Target, a DUF5615 domain-containing protein from Actinomycetota: MFHHAVAERLRALGHDAVHVREIGLAATEDAVVASTARAERRAVVTENVADYAGERDVILVFVLKSHLPGGGAQSAALATALDRWAADNPDPYLGQHWPL

Starting antibody Fv: VH: QVQLQQSGGGLVQPGGSMKIFCAASGFTFSDYIMDWVRQSPEKGLEWVAEILTEANDYETYYAESVKGRFTITRDDSKSRMSLQMNSLRAEDTGIYYCSGYHNLRDYWGQGTTVTVSS VL: DIQLTQTPLSLPVSLGDQASISCRSSQSEYPELISHSLHWYLQKPGQSPKLLIYKLSNRYSGVPDRFSGSGSGTDFTLKISSVEAEDLGVYFCSQSFSDPTFGGGTKLEIK

Computed backbone of the complex, before any changes:
Amino acid sequence: MFHHAVAERLRALGHDAVHVREIGLAATEDAVVASTARAERRAVVTENVADYAGERDVILVFVLKSHLPGGGAQSAALATALDRWAADNPDPYLGQHWPL
Amino acid sequence: QVQLQQSGGGLVQPGGSMKIFCAASGFTFSDYIMDWVRQSPEKGLEWVAEILTEANDYETYYAESVKGRFTITRDDSKSRMSLQMNSLRAEDTGIYYCSGYHNLRDYWGQGTTVTVSS
Amino acid sequence: DIQLTQTPLSLPVSLGDQASISCRSSQSEYPELISHSLHWYLQKPGQSPKLLIYKLSNRYSGVPDRFSGSGSGTDFTLKISSVEAEDLGVYFCSQSFSDPTFGGGTKLEIK
């Protein structure tokens, strides 16, 4: 689970982003998160490849924390990576994406 | 229009304290991530502190050089941000700018001078 | 922290000249992310910095098209195709990939 500040940094960059904690899904099953994203036509950003790899008809954006700088810079770096990915993918296909 | 109006500042002795303010108008202040950035001839522009919005419980971040001495706060009902500066050092001397960022909009205040000198 | 090194420190020009300002990042890791979070500011005398170029090459609202930004890896450039009097001041690069840092500034001034 990524730090909740990432959604706010993405909103500052002009995106319609939410963290699961902001919509009441913080302790819910991955299938419910994927179903909610599917219904709202949102992408799911997660490092949990194994739990989400079987989800169909949803945009999955996988980012591993090990591929980001550590510590306090991680949330800003993730927001930058996602902003760049979004600029390159204005109409992303349903399925798996790897911005890094 | 959009305005970030700063106030406070002035001369303070080393070891002293000071509070500076940034008042917003013409935009929805509560949506904006807010920062303090200072400028001095010796170090140029330096980021000082950042405060997030209510969505992230007003979480704060500080440059290592001010951590433990400075406190950033905001009052969204008054559209105002503050920086409390304690244990001031000569190296804290500079022009302090507030800035706000949201939805690709970037606003800066006019700056206020803080001078730390005996 | 990521250090940004600007050159030159001072750039004397005649009006109508092309101007080119360089910014170099101390960090080579994550080059695409650093370039995606590189910005340029102009500070005119007695004023606060104002955003000029964001995310490497995008002009902020109201910025004339004579300004352009480019770069890759650790090396970034701001160009002004034909300098006008209103362009005089100090230019700063900055990065927002991590805790924000700023270059040392380049003063654009009349010869």

Binder residues are marked HC (heavy chain) or LC (light chain) and numbered sequentially along each chain; unmarked residues are the target's. The site is largely helical. The HC loops cover the stretch from His3 to Leu13 and reach Arg21, while the LC loops meet the Leu68/Pro69 loop and the helix from Ala77 to Arg84. Every structure and binding outcome here is computed, not measured.

## Variant 1

We begin with HC Thr53→Ser/LC Pro100→Ile. The CDR-H2 threonine hydrogen-bonds to Glu8 and rests against it; the CDR-L3 proline has no stable contact. Binding is expected to increase over the starting design, so this variant becomes the reference, the design to build on.

Serine keeps both hydrogen bonds, and isoleucine makes no stable contact either. LC Phe97 gains Thr80 and a backbone hydrogen bond with Ala77, so the benefit may be indirect.

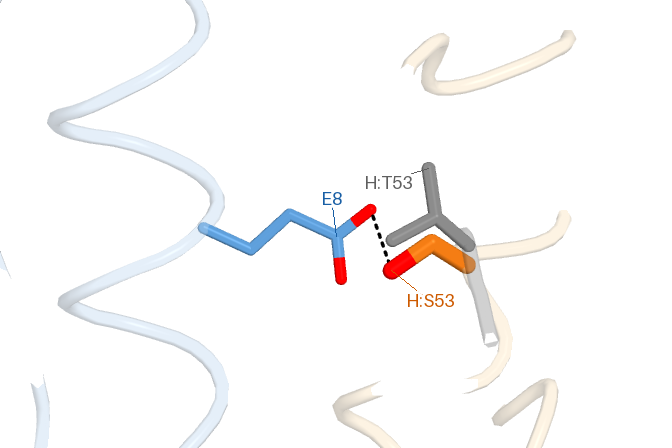
HC Thr53→Ser beside Glu8, with the old side chain gray, the new one orange and the target blue. Only one of the repeated predictions is pictured each time, with dashes for its possible hydrogen bonds; the text counts only contacts that most of the models share.

## Variant 2

In HC Asn103→Leu/LC Phe97→Leu, the CDR-H3 asparagine starts out backbone-bonded to Arg11 and Ala12, and the CDR-L3 phenylalanine covers Pro69, Ala77 and Thr80. Of the two designs, the better predicted binder is the reference.

HC Leu103 gains Gly14 but drops the Arg11 bond; LC Leu97 loses Pro69 and the Ala77 hydrogen bond. Leucine may be too small to span the ring's patch.

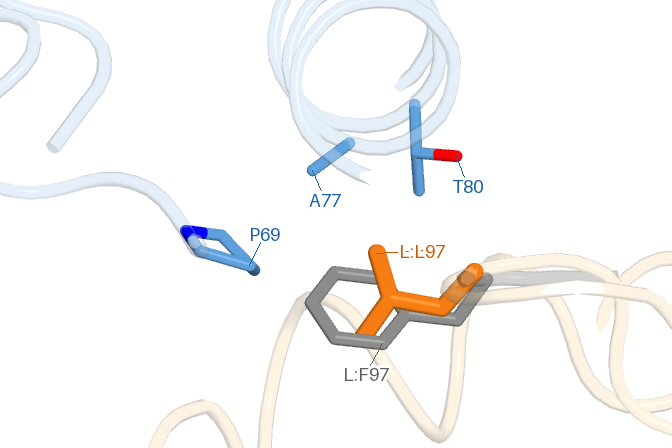
LC Phe97→Leu with Pro69, Ala77 and Thr80.

## Variant 3

HC Ile33→Trp/LC Leu33→Gly replaces a CDR-H1 residue lying against Glu8 and Arg9, and a CDR-L1 residue against Thr80, Ala81 and Leu100. In predicted binding, the advantage goes to the reference by far.

No reliable pose emerges. Tryptophan could crowd the helix, while glycine removes a hydrophobic side chain.

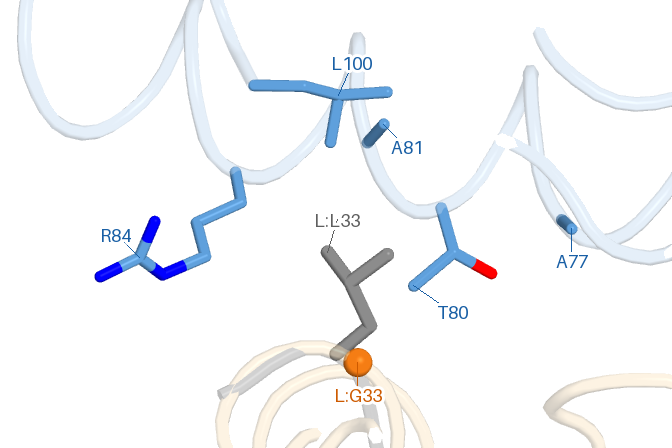
LC Leu33→Gly laid onto the reference pose, near Thr80, Ala81 and Leu100.

## Variant 4

HC Glu50→Lys/LC Tyr30→Lys changes the salt-bridge partner of Arg9 and a CDR-L1 ring resting on Leu68 and Pro69. What this does, basically, is sharply reduce predicted binding.

The complex cannot be modelled with confidence. One lysine probably repels Arg9, and the other seems a poor substitute for a flat ring.

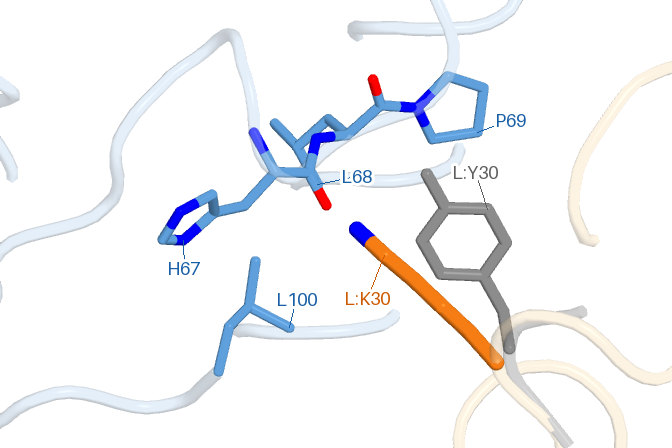
LC Tyr30→Lys laid onto the reference pose, near His67, Leu68 and Pro69.

## Variant 5

With HC Ala55→Thr/LC Ser98→Thr, both original residues only graze the target: alanine at Arg11 and Glu22, serine at Ala73 and Ala76. The prediction classes the pair as affinity-enhancing, making it the new reference.

HC Thr55 now sits against Glu22, and LC Thr98 against Pro69 and Ala73. Slightly larger side chains plausibly fill gaps, though their contributions cannot be separated.

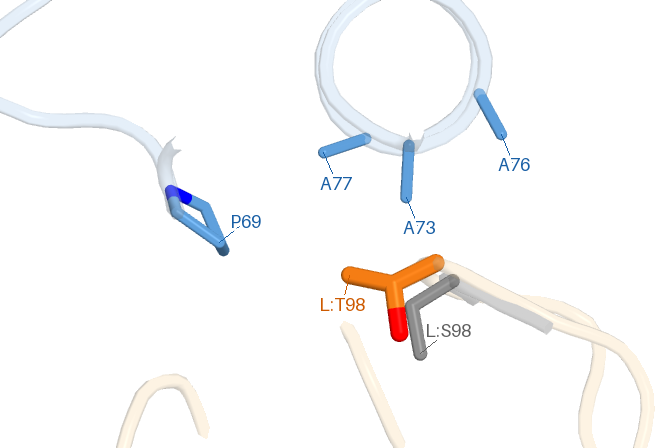
LC Ser98→Thr with Pro69, Ala73, Ala76 and Ala77.

## Variant 6

HC Thr55→Ala/LC His36→Tyr reverts the threonine at Glu22 and replaces a histidine that touches Thr80, Asp83 and Arg84, hydrogen-bonding to Asp83 and the Arg84 backbone. The change decreases the binder's predicted affinity.

Alanine returns to glancing contact, while tyrosine loses Thr80 and both hydrogen bonds. Histidine's compact polar ring probably suits this spot better.

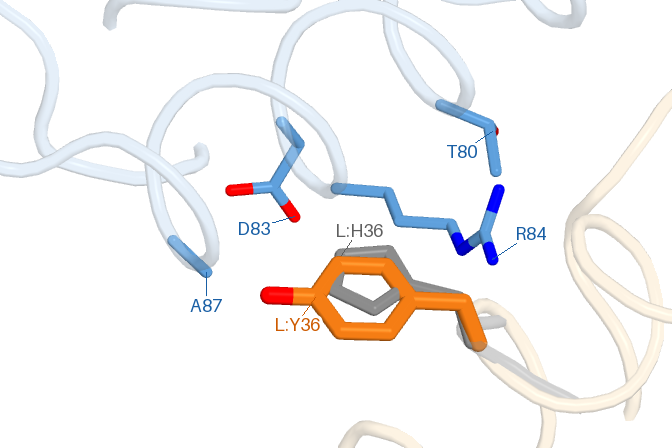
LC His36→Tyr with Thr80, Asp83 and Arg84.

## Variant 7

Next is HC Glu50→Asp/LC Tyr30→Leu. The glutamate pairs with Arg9; the tyrosine covers Leu68 and Pro69 and, in this reference, hydrogen-bonds to the His67 backbone. Binding is expected to fall far below the reference.

There is no dependable pose to inspect. Aspartate keeps the charge with less reach, whereas leucine gives up both ring and hydroxyl, possibly the greater cost.

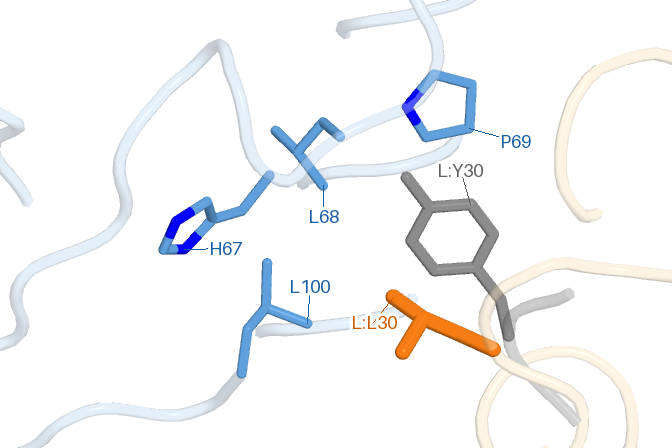
LC Tyr30→Leu laid onto the reference pose, near His67, Leu68 and Pro69.

## Variant 8

HC Ser53→Leu/LC Phe97→Leu replaces a hydrogen-bond partner of Glu8 and the ring over Pro69, Ala77 and Thr80. Between variant and reference, the stronger modelled binder is the reference.

HC Leu53 touches Glu8 but keeps only the backbone hydrogen bond. HC Thr55 shifts from Glu22 to Glu8, and CDR-H3 loses contacts with Arg11. LC Leu97 again loses Pro69 and the Ala77 bond, so either leucine could be responsible.

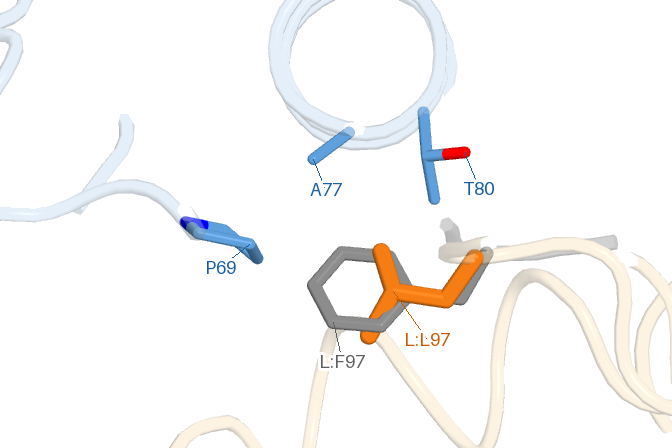
LC Phe97→Leu beside Pro69, Ala77 and Thr80.

## Variant 9

In HC Asn56→Asp/LC Asp99→Tyr, the outgoing asparagine hydrogen-bonds to His4 and Glu8, while the outgoing aspartate has no lasting contact. The reference holds a large advantage in computed binding.

No trustworthy pose results. A negative charge beside Glu8 is a plausible cause, although the tyrosine may contribute.

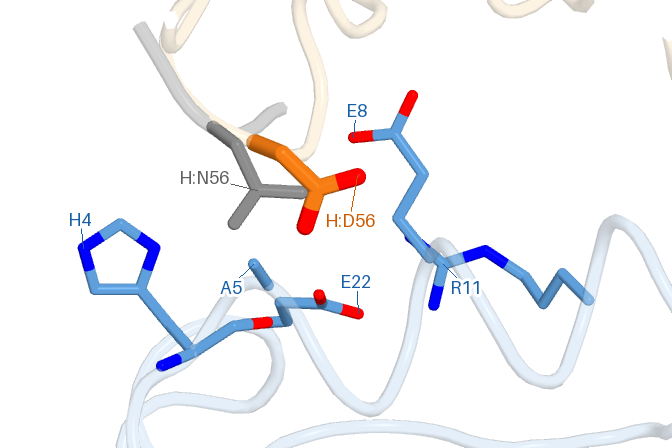
HC Asn56→Asp laid onto the reference pose, near His4, Ala5 and Glu8.

## Variant 10

LC His36→Arg/LC Ser96→Asp replaces the histidine bonded to Asp83 and Arg84, plus a serine that brushes Thr80. The predicted effect is simply much weaker binding.

The binder's placement is uncertain. Arginine might seem suited to Asp83, but it is long and could also repel Arg84; the aspartate may be costly to bury.

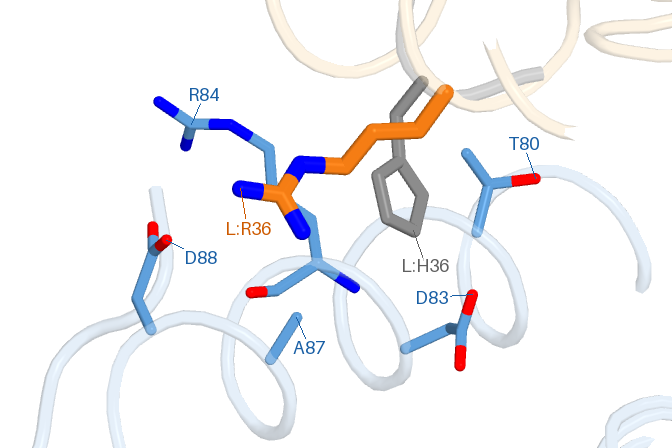
LC His36→Arg laid onto the reference pose, near Thr80, Asp83 and Arg84.

## Variant 11

LC Tyr30→His/LC Leu33→Ile alters the ring at His67, Leu68 and Pro69, and the leucine now against Thr80, Ala81 and Arg84. The pair is computed to be strongly affinity-reducing.

LC His30 keeps the His67 hydrogen bond but loses Leu68 and Pro69, suggesting that the bond cannot stand in for tyrosine's packing. LC Ile33 also loses Arg84, and HC Tyr101 loses Leu13.

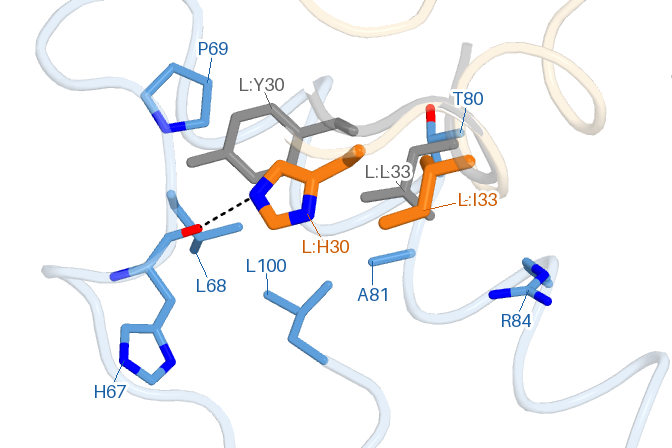
LC Tyr30→His/LC Leu33→Ile with His67, Leu68, Pro69, Thr80, Ala81 and Arg84.

## Variant 12

HC Asn56→Leu/LC Leu33→Tyr swaps out the asparagine bonded to His4 and Glu8 and the leucine on Thr80, Ala81 and Arg84. This lowers the binder's modelled affinity.

LC Tyr33 adds Leu100 and a hydrogen bond to the Pro99 backbone. HC Leu56 meets His4, Arg21 and Glu22 without hydrogen bonds, while the HC Asp57 salt bridge to Arg21 and the HC Glu59 bond to His3 disappear. Those polar losses may outweigh the added packing.

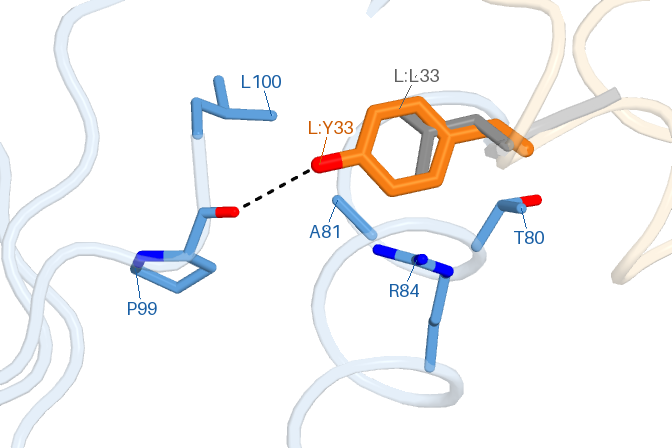
LC Leu33→Tyr with Thr80, Ala81, Arg84, Pro99 and Leu100.

## Variant 13

LC Lys55→Ile/LC Ser96→Tyr replaces the CDR-L2 lysine paired with Asp83 and the serine skimming Thr80. Binding is expected to drop steeply relative to the reference.

With no convincing pose, the cause is a guess: isoleucine cannot form the salt bridge, and tyrosine may not fit.

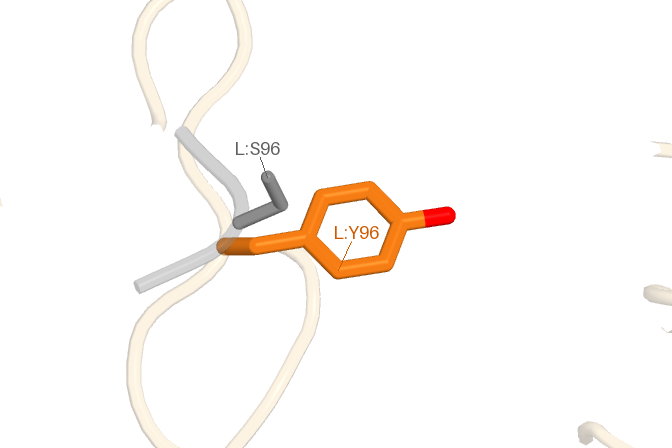
LC Ser96→Tyr laid onto the reference pose, with no target residue close enough to draw.

## Variant 14

HC Leu52→Asp/LC Phe97→Leu changes a leucine lying against Glu8 and the ring spanning Pro69, Ala77 and Thr80. The better predicted binder, by a wide margin, is the reference.

Earlier variants carrying LC Leu97 still gave a pose, but this one gives no reliable one. That suggests an added penalty from placing aspartate beside Glu8.

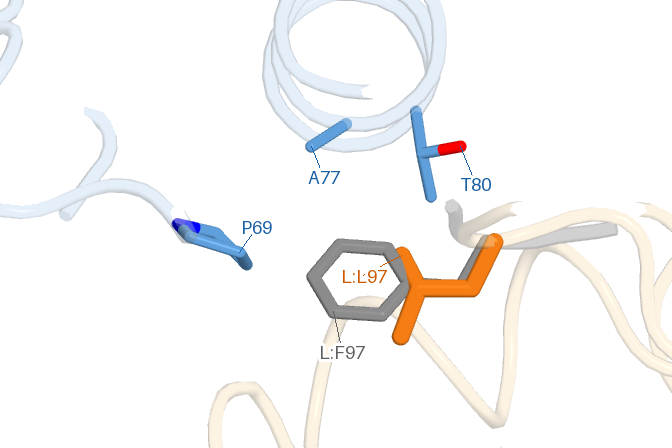
LC Phe97→Leu laid onto the reference pose, near Pro69, Ala77 and Thr80.

## Variant 15

HC Asn56→Ser/LC Pro31→Ser replaces the asparagine at His4 and Glu8 and a CDR-L1 proline without stable contacts. The predicted binding advantage goes to the variant, which becomes the reference.

HC Ser56 hydrogen-bonds to Glu8, reaches His4 through its backbone and nestles against Ala5. HC Thr55 trades Glu22 for a hydrogen bond to Arg11, and HC Leu52 leaves Glu8. A smaller, neutral polar residue may seat CDR-H2 better, though LC Ser31, also without stable contacts, could act through loop shape.

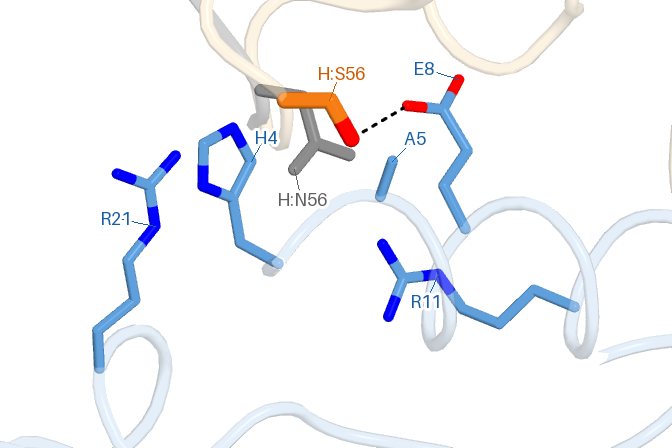
HC Asn56→Ser with His4, Ala5, Glu8 and Arg11.

## Variant 16

In HC Leu104→Ala/LC Phe97→Val, the original side chains cover Leu13 and the Pro69, Ala77 and Thr80 patch, respectively. Basically, the replacements reduce expected binding.

Both keep their backbone hydrogen bonds, to Ala12 and Ala77, but lose their packing. Contacts elsewhere shift both ways; lost hydrophobic coverage is the likely explanation.

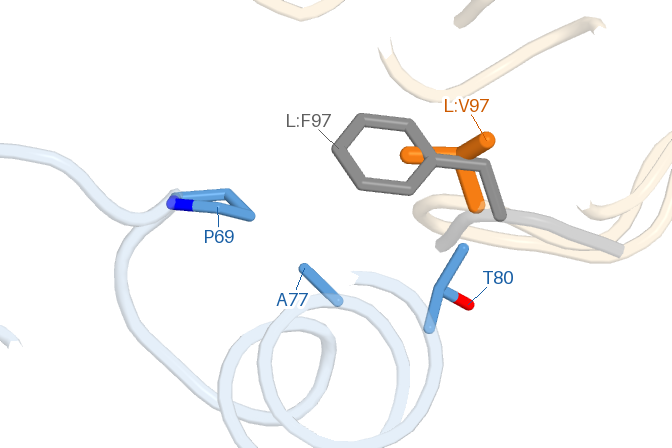
LC Phe97→Val with Pro69, Ala77 and Thr80.

## Variant 17

HC Glu50→Asp/LC Leu33→Ile revisits the partner of Arg9 and the leucine on Thr80, Ala81 and Arg84. The predicted classification is affinity-reducing.

Both new residues keep those contacts, leaving no clear explanation. Elsewhere, LC Tyr30 loses Leu68 and LC Thr98 loses Ala73, alongside gains at Glu8 and Thr80. The decline is milder than in variants 7 and 11, hinting that replacing LC Tyr30 mattered there.

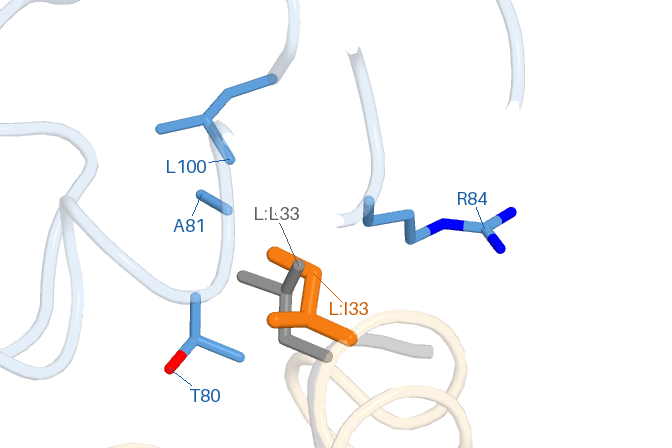
LC Leu33→Ile with Thr80, Ala81 and Arg84.

## Variant 18

HC Tyr101→His/LC Ser37→Glu replaces a CDR-H3 ring over Ala12 and Leu13 and a serine just reaching Thr80. The change decreases computed affinity for the target.

HC His101 hydrogen-bonds to the Ala12 backbone but loses Leu13. LC Glu37 meets Thr80 while bringing its charge close to Asp83. Lost packing and repulsion probably both contribute.

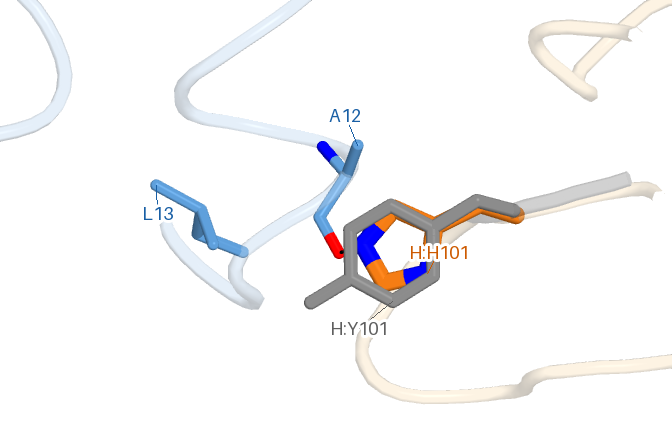
HC Tyr101→His with Ala12 and Leu13.

## The resulting design

The best design overall is variant 15: VH: QVQLQQSGGGLVQPGGSMKIFCAASGFTFSDYIMDWVRQSPEKGLEWVAEILSETSDYETYYAESVKGRFTITRDDSKSRMSLQMNSLRAEDTGIYYCSGYHNLRDYWGQGTTVTVSS VL: DIQLTQTPLSLPVSLGDQASISCRSSQSEYSELISHSLHWYLQKPGQSPKLLIYKLSNRYSGVPDRFSGSGSGTDFTLKISSVEAEDLGVYFCSQSFTDITFGGGTKLEIK

It carries HC Thr53→Ser/Ala55→Thr/Asn56→Ser and LC Pro31→Ser/Ser98→Thr/Pro100→Ile. It is predicted to bind far better than the start, with moderate confidence in the modelled interface.

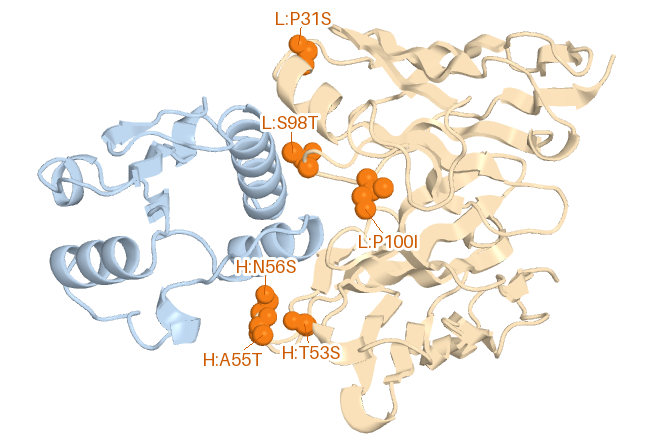
The final complex, with the target pale blue, the binder pale orange and side chains that differ from the start as orange spheres.

## What this target wants

Every replacement came in a pair, so single-position preferences are inferences. Around Glu8 and Arg11, the predictions favor small, neutral hydrogen-bonding residues: HC Ser53, HC Thr55 and HC Ser56. They also favor keeping the charge pairs of HC Glu50 with Arg9, HC Asp57 with Arg21 and LC Lys55 with Asp83, plus the hydrogen bonds of LC His36.

For packing, they favor HC Tyr101 and HC Leu104 over Leu13, LC Tyr30 on Leu68 and Pro69, LC Leu33 against Thr80 and Ala81, and LC Phe97 spanning Pro69, Ala77 and Thr80, with LC Thr98 alongside. They argue against shrinking these side chains, placing acids near Glu8 or Asp83, and placing positive charges near Arg9 or Arg84.